# Tuning a helical minibinder against LptE

The starting design was a 66-residue minibinder that laid two helices against the LPS-assembly lipoprotein LptE from Rhizobiales bacterium UBA3134.

Starting binder: SLREKLRAYLQMLREIHEYYSREIRQILRAARRGMPREETRIQLMVALREARELFRGSLIDFLQSI

Target: MRPAGLVMLSLALAGCGFRPLYLENGAPAAGAPQQKASIGRELAGISVQLGATRESILLRNNLIFAFTGGGDDSANPVHRLDYTIIKSASPFTVEAGSGRQSAAFVTIQVTYQLLRIGSLDPVFRGRAIGRASFDKPAQRFAAIRAERDAEDRAVGDVSEAIRNALASYFVQKSQSGS

Predicted starting complex, target first:
């Protein structure tokens, strides 16, 4: 007759600590849509540093995308964003006794400042860190490509963190009247 | 053997060349879509610098292996 001995494997996926950005906390009657549009215009008015390293160009392209949703660098900026990048890679052994290729992770640390165009004094400073792991193949070029893919992931995280910090700054600035 | 090491080296050179040829074409496409000339020049110079460093590193690895 029917013995149904199906073992249901239920995986309770606990969140890994990701906190999604909640909706804007606009004042109810005080022009929340106007403030949201104003913050978007402020972000789109940021000119991003043009540097001469791969990491600087990668971060620049990600930041422009994060600020504009896919537009170009600002033609008539109100602010400038400058930054310094420190990249490191840390190898580690994945399995003891197996002889498997080592894995590693890339850390991208960015110190940045926001200035008004024409000013030497920053109006906001911040720091963001991104990390990503990769398997390190033995072949030199394959290892370089794997590391660069991890860099892309780490820089993506950094750029979103910077966007969020700058959006919060502009919210505070608009609320304080500065 | 030397022949096997030379074959592996030449294959790696082809892969580096193909990778950076694709990158350069993408930069030039962005330039045609309106990326400023100074930004285009900088991105090309960075890509070419990286390719040169990889070619040099690959040569050194090969010479140390023989």
């Amino acid at each position: 007759m029917r013995p149904a001995g199906l073992v249901m494997l239920s995986l309770a996926l606990a969140g890994c600590g990701f906190r999604p950005l909640y909706l804007e906390n606009g004042a109810p009657a005080a022009g929340a849509p106007q403030q949201k549009a104003s913050i978007g215009r402020e972000l789109a008015g940021i000119s991003v540093q043009l540097g001469a390293t791969r990491e600087s160009i990668l971060l620049r392209n990600n930041l422009i995308f994060a600020f504009t949703g896919g537009g170009d660098d600002s033609a008539n900026p109100v602010h400038r964003l400058d930054y310094t990048i420190i990249k490191s890679a840390s190898p580690f052994t994945v399995e003891a006794g197996s002889g498997r290729q080592s894995a590693a992770f890339v850390t991208i640390q960015v110190t940045y400042q926001l200035l008004r165009i024409g000013s030497l004094d920053p109006v906001f400073r911040g720091r963001a860190i991104g990390r990503a792991s990769f398997d390190k193949p033995a072949q030199r070029f394959a290892a370089i490509r794997a590391e660069r893919d991890a860099e892309d992931r780490a820089v993506g995280d950094v750029s979103e963190a910077i966007r969020n910090a700058l959006a919060s700054y502009f919210v505070q600035k608009s609320q304080s009247g500065s | 053997s030397l022949r096997e090491k030379l074959r592996a080296y030449l294959q790696m050179l082809r892969e580096i060349h193909e990778y950076y040829s694709r990158e350069i074409r993408q930069i030039l496409r962005a330039a045609r879509r309106g990326m400023p000339r100074e930004e285009t020049r900088i991105q090309l110079m960075v890509a070419l610098r990286e390719a040169r460093e990889l070619f040099r590193g690959s040569l050194i690895d090969f010479l140390q292996s023989i």

The binder's first helix gathered Met12, Glu15, Ile16 and Tyr19 around target Phe141, an aromatic ring set among Arg140, Arg145 and Arg148. The second helix reached the same patch with Glu50, Leu54 and Asp61. It also covered the target stretch from Leu50 to Arg60, mainly with Glu39, Ile42, Gln43 and Val46.

All structures and shifts in binding described here were computed, not measured. Each mutant was built on the best design so far, called the template.

## 1. Met12 to Gln

Replacing Met12 with Gln left the binder about as likely to bind, by the model, so the template stayed. Methionine had rested against target Gln139 and Phe141, whereas glutamine only grazed them and Arg140. Binder Tyr20 also lost its hydrogen bond to target Arg148. Methionine's packing apparently contributed little.

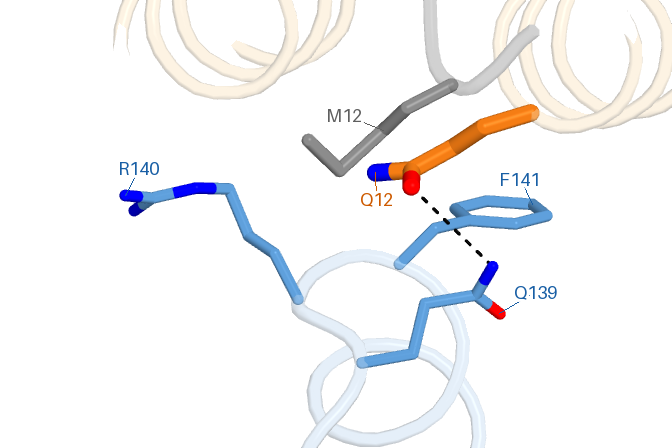
Met12 to Gln beside target Gln139, Arg140 and Phe141, with the old side chain gray, the new one orange and target residues blue. The close-ups each come from a single predicted structure, whose polar contacts are dashed; a bond that most other predictions lack is treated as absent in the text.

## 2. Glu15 to Trp and Glu39 to Asp

The mutant combining Glu15 to Trp with Glu39 to Asp underperformed badly in silico. In the template, Glu15 touched target Phe141, while Glu39 lay against target Leu50 and formed a salt bridge with Arg60. The mutant could not be placed reliably, so tryptophan's bulk and aspartate's shorter reach are only candidate explanations.

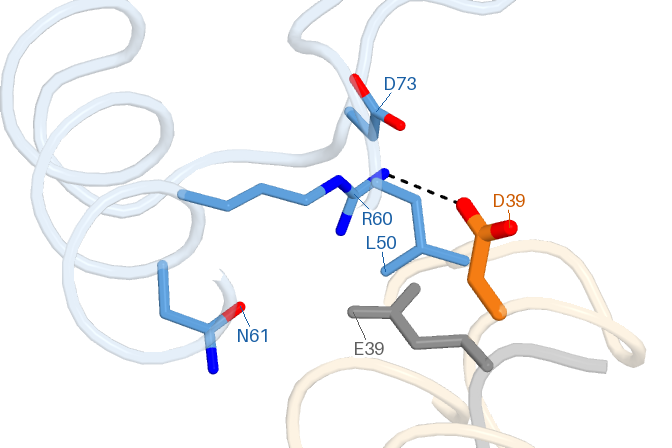
Glu39 to Asp, with target Leu50, Arg60, Asn61 and Asp73.

## 3. Asp61 to Trp

Changing Asp61 to Trp made no real difference in silico and was not kept. Aspartate's salt bridge with target Arg140 disappeared, tryptophan found no lasting partner, and binder Leu54 lost touch with target Phe141. That bridge seemed dispensable.

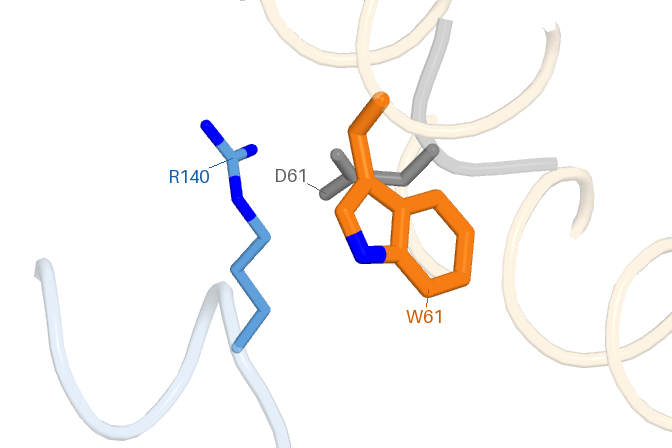
Asp61 to Trp, with target Arg140.

## 4. Ile42 to Leu and Leu54 to Trp

With Ile42 changed to Leu and Leu54 to Trp, the binder was less likely to bind, by the model. Ile42 had sat against target Leu50 and Ala52, and Leu54 against target Phe141 and Ile144. No dependable arrangement emerged for the mutant. Tryptophan may have crowded its site, but either replacement could have been responsible.

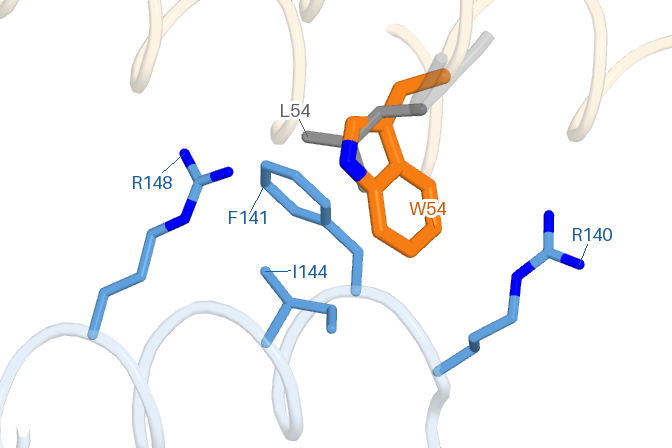
Leu54 to Trp, with target Arg140, Phe141, Ile144 and Arg148.

## 5. Met12 to Glu

Met12 to Glu outperformed the template in silico and was carried forward. Glutamate kept the contact with target Phe141 and gave up the one with Gln139. It showed no salt bridge at this stage. Still, the similarly shaped but neutral glutamine had brought no gain, which suggests that negative charge suited the arginine-rich surroundings.

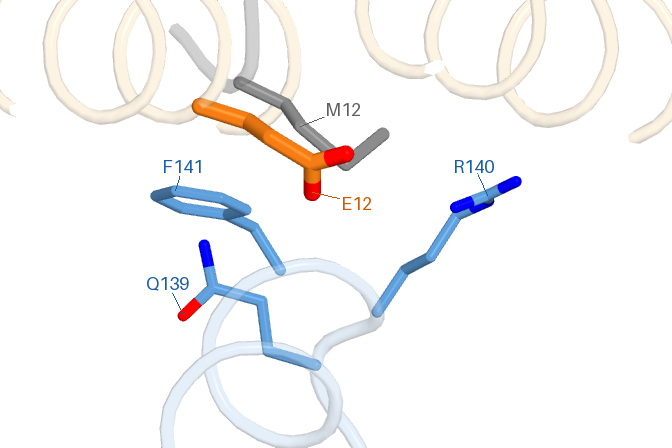
Met12 to Glu, with target Gln139, Arg140 and Phe141.

## 6. Ile16 to Met and Gln43 to Glu

Together, Ile16 to Met and Gln43 to Glu underperformed the new template in silico. The two positions kept their respective target partners, Phe141 and Ile57. New hydrogen bonds joined Glu43 to target Asn61 and binder Glu12 to the Phe141 backbone, while binder Glu50 lost contact with target Arg54. These contacts do not readily explain the decline.

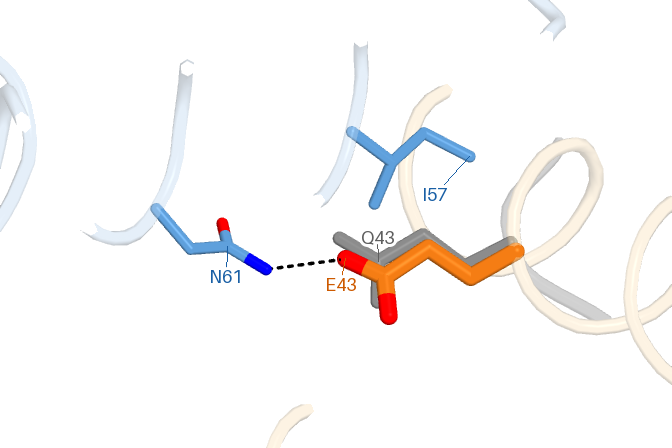
Gln43 to Glu, with target Ile57 and Asn61.

## 7. Arg22 to Glu and Leu54 to Asp

Arg22 to Glu plus Leu54 to Asp made the binder far more likely to bind, by the model, and this mutant became the template. Asp54 stayed against target Phe141 and traded leucine's contact with target Ile144 for a salt bridge with Arg148. Binder Asp61 now leaned on target Arg140 without a salt bridge.

The new charge pair is a tempting explanation, but neither replacement was tested alone. Position 22 had no persistent target contact before or after, yet reversing its charge could have helped at a distance.

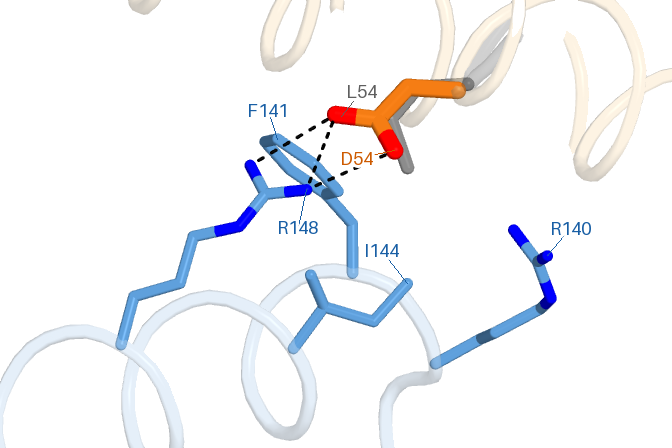
Leu54 to Asp, with target Arg140, Phe141, Ile144 and Arg148.

## 8. Ile16 to Met and Ile42 to Leu

The pairing of Ile16 to Met with Ile42 to Leu underperformed in silico. Met16 still met target Phe141, and Leu42 still met target Leu50 and Ala52. Binder Asp54 slipped off Phe141, although Glu12 gained a hydrogen bond to that residue's backbone and Asp61 swapped packing for a salt bridge with target Arg140. Both replacements had appeared in earlier losing pairs, hinting that isoleucine's shape fitted better.

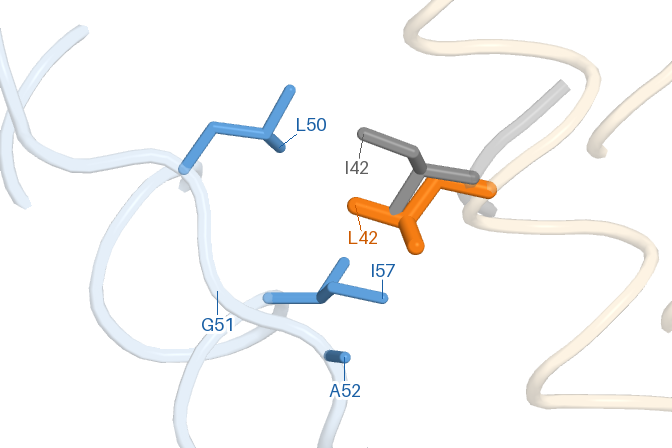
Ile42 to Leu, with target Leu50, Gly51, Ala52 and Ile57.

## 9. Glu12 to Asp and Gln43 to Met

The model judged binding less likely after Glu12 to Asp and Gln43 to Met. In the current template, Glu12 lay against target Phe141 and Arg140 and formed a salt bridge with the latter. Asp12 instead hydrogen-bonded to target Gln139. Met43 preserved the contact with target Ile57, so aspartate's shorter reach is the likelier, though unproven, cause.

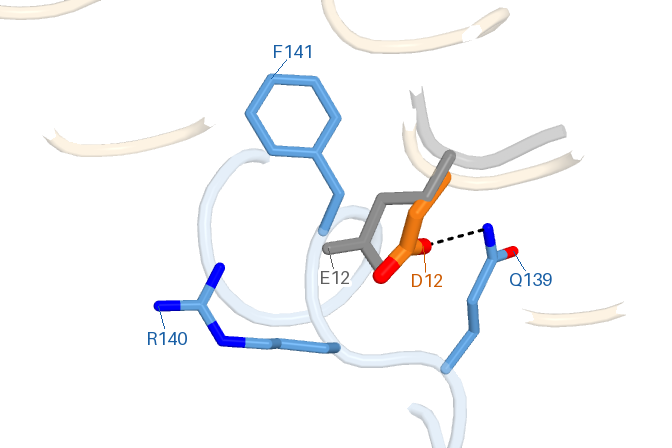
Glu12 to Asp, with target Gln139, Arg140 and Phe141.

## 10. Tyr19 to Ile and Asp61 to Gly

Tyr19 to Ile with Asp61 to Gly underperformed by a wide margin in silico. Tyrosine had lain against target Phe141 and Arg145, which isoleucine scarcely reached. Gly61 only brushed target Arg140, and binder Glu12 lost its salt bridge there. Removing the broad ring probably cost packing, and glycine may also have loosened the helix.

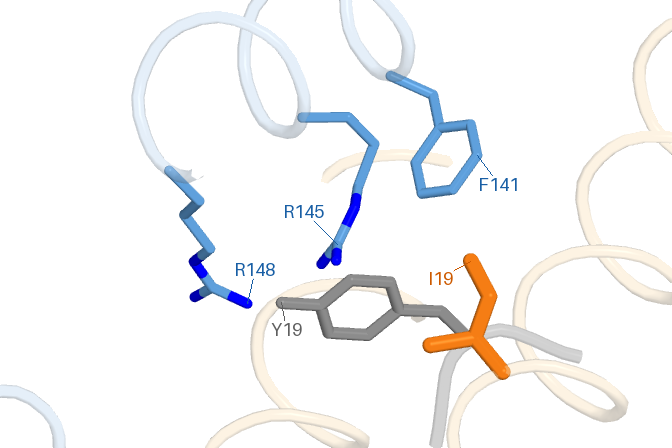
Tyr19 to Ile, with target Phe141, Arg145 and Arg148.

## 11. Leu6 to Ile

The Leu6 to Ile mutant ran level with the template in silico and was not adopted. Neither side chain engaged the target consistently, which fits a neutral result. Binder Glu50 lost its contact with target Arg54 at no evident cost.

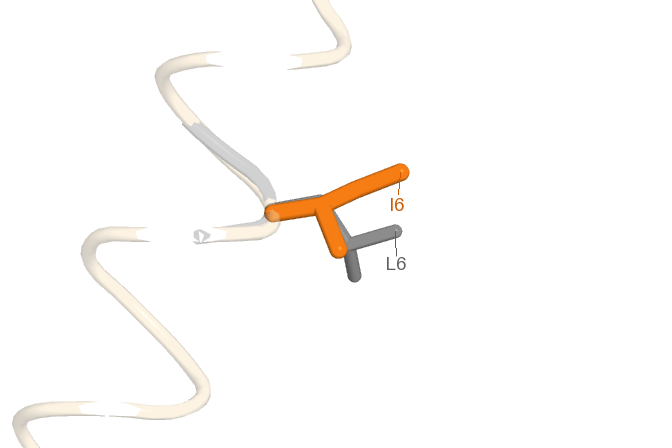
Leu6 to Ile, with no target residue near enough to draw.

## 12. Gln43 to Arg

After Gln43 to Arg, binding was about as likely as before, by the model, and the template stood. Arginine rested on target Ile57 just as glutamine, glutamate and methionine had, presumably through the carbon stem they share. Binder Glu50 again parted from target Arg54.

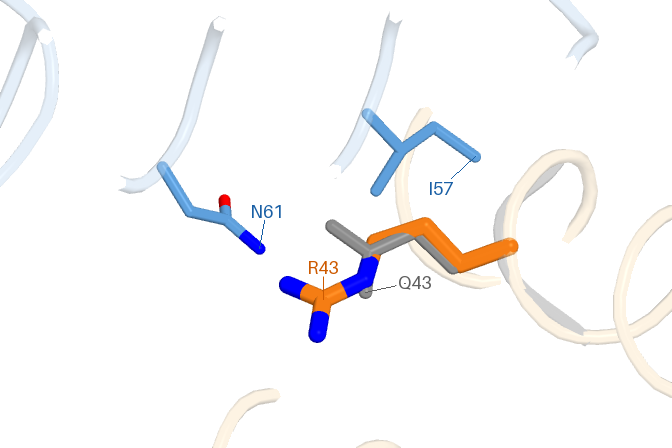
Gln43 to Arg, with target Ile57 and Asn61.

## 13. Glu12 to Leu and Glu15 to Asp

Changing Glu12 to Leu and Glu15 to Asp left the binder far less likely to bind, by the model. Both positions still touched target Phe141, but their respective salt bridges with target Arg140 and Arg145 were gone. An added contact between binder Tyr19 and target Arg148 did not compensate. Covering the ring was apparently insufficient without pairing the charges around it.

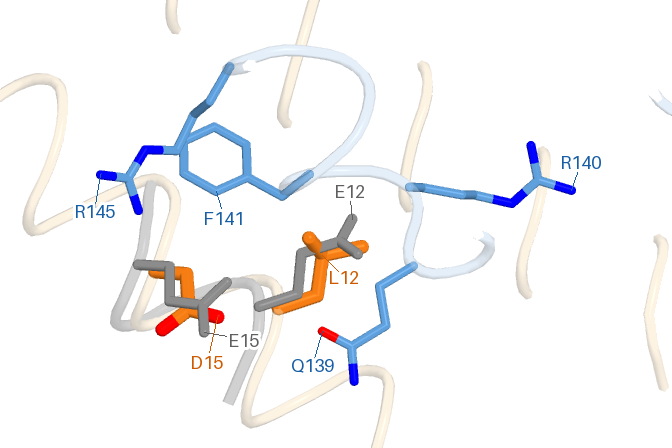
Glu12 to Leu and Glu15 to Asp, with target Gln139, Arg140, Phe141 and Arg145.

## 14. Tyr19 to Asp and Ser65 to Met

In silico, the mutant carrying Tyr19 to Asp and Ser65 to Met underperformed heavily. Asp19 formed a salt bridge with target Arg145 but gave up tyrosine's packing against it and Phe141. Target Arg140 switched its salt bridge from binder Glu12 to Asp61. Position 65 had no stable target contact either way, so the missing ring is the main suspect.

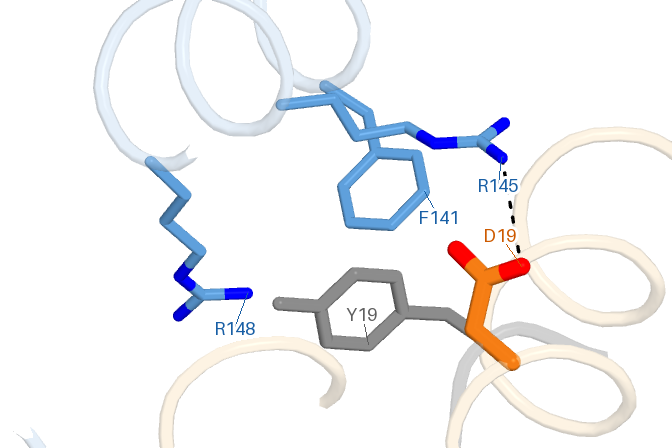
Tyr19 to Asp, with target Phe141, Arg145 and Arg148.

## 15. Ile16 to Tyr and Glu39 to Leu

Ile16 to Tyr alongside Glu39 to Leu made binding much less likely, by the model. Tyr16 kept target Phe141, reached Ile144 and hydrogen-bonded to Arg140. However, binder Glu12 and Glu15 lost their salt bridges, and Glu12 left Phe141, perhaps displaced by the larger ring. Uncharged Leu39 could not pair with target Arg60 and only skimmed it and Leu50. Either site could account for the drop.

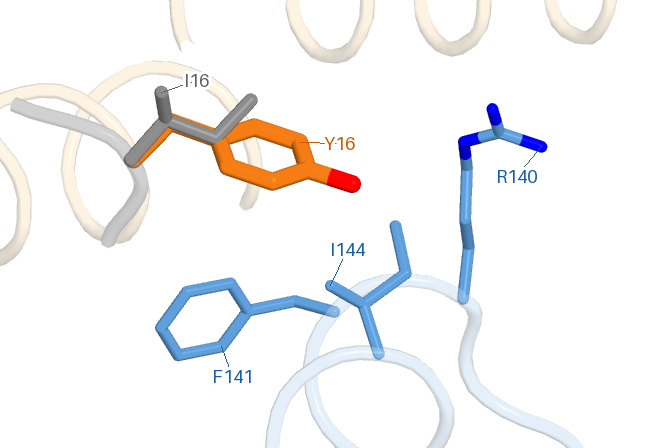
Ile16 to Tyr, with target Arg140, Phe141 and Ile144.

## What LptE wants from a binder

The best design was mutant 7, carrying Met12 to Glu, Arg22 to Glu and Leu54 to Asp. It far outperformed the starting design in silico, with a confidently predicted interface.

Final binder: SLREKLRAYLQELREIHEYYSEEIRQILRAARRGMPREETRIQLMVALREAREDFRGSLIDFLQSI

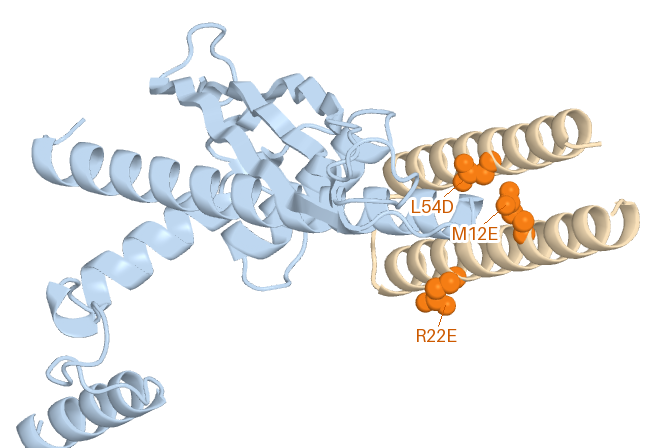
The final complex, with the target pale blue, the binder pale orange and side chains that differ from the start as orange spheres.

The predictions favored a binder that surrounds target Phe141 while pairing acids with the nearby arginines: Glu12 with Arg140, Glu15 with Arg145 and Asp54 with Arg148. Packing against the ring appeared best served by an aromatic Tyr19 and a compact, branched Ile16. At the other patch, the favored design kept Glu39 paired with target Arg60, and hydrophobic Ile42 and Val46 around target Ala52. Binder positions 6, 43 and 61 each tolerated a replacement.

The model disfavored mutants that shortened the binder's glutamates at 12, 15 or 39, removed the ring at 19, altered the isoleucines at 16 or 42, or put tryptophan at 15 or 54. These cautions all came from paired replacements, so the blame on any single position remains an inference.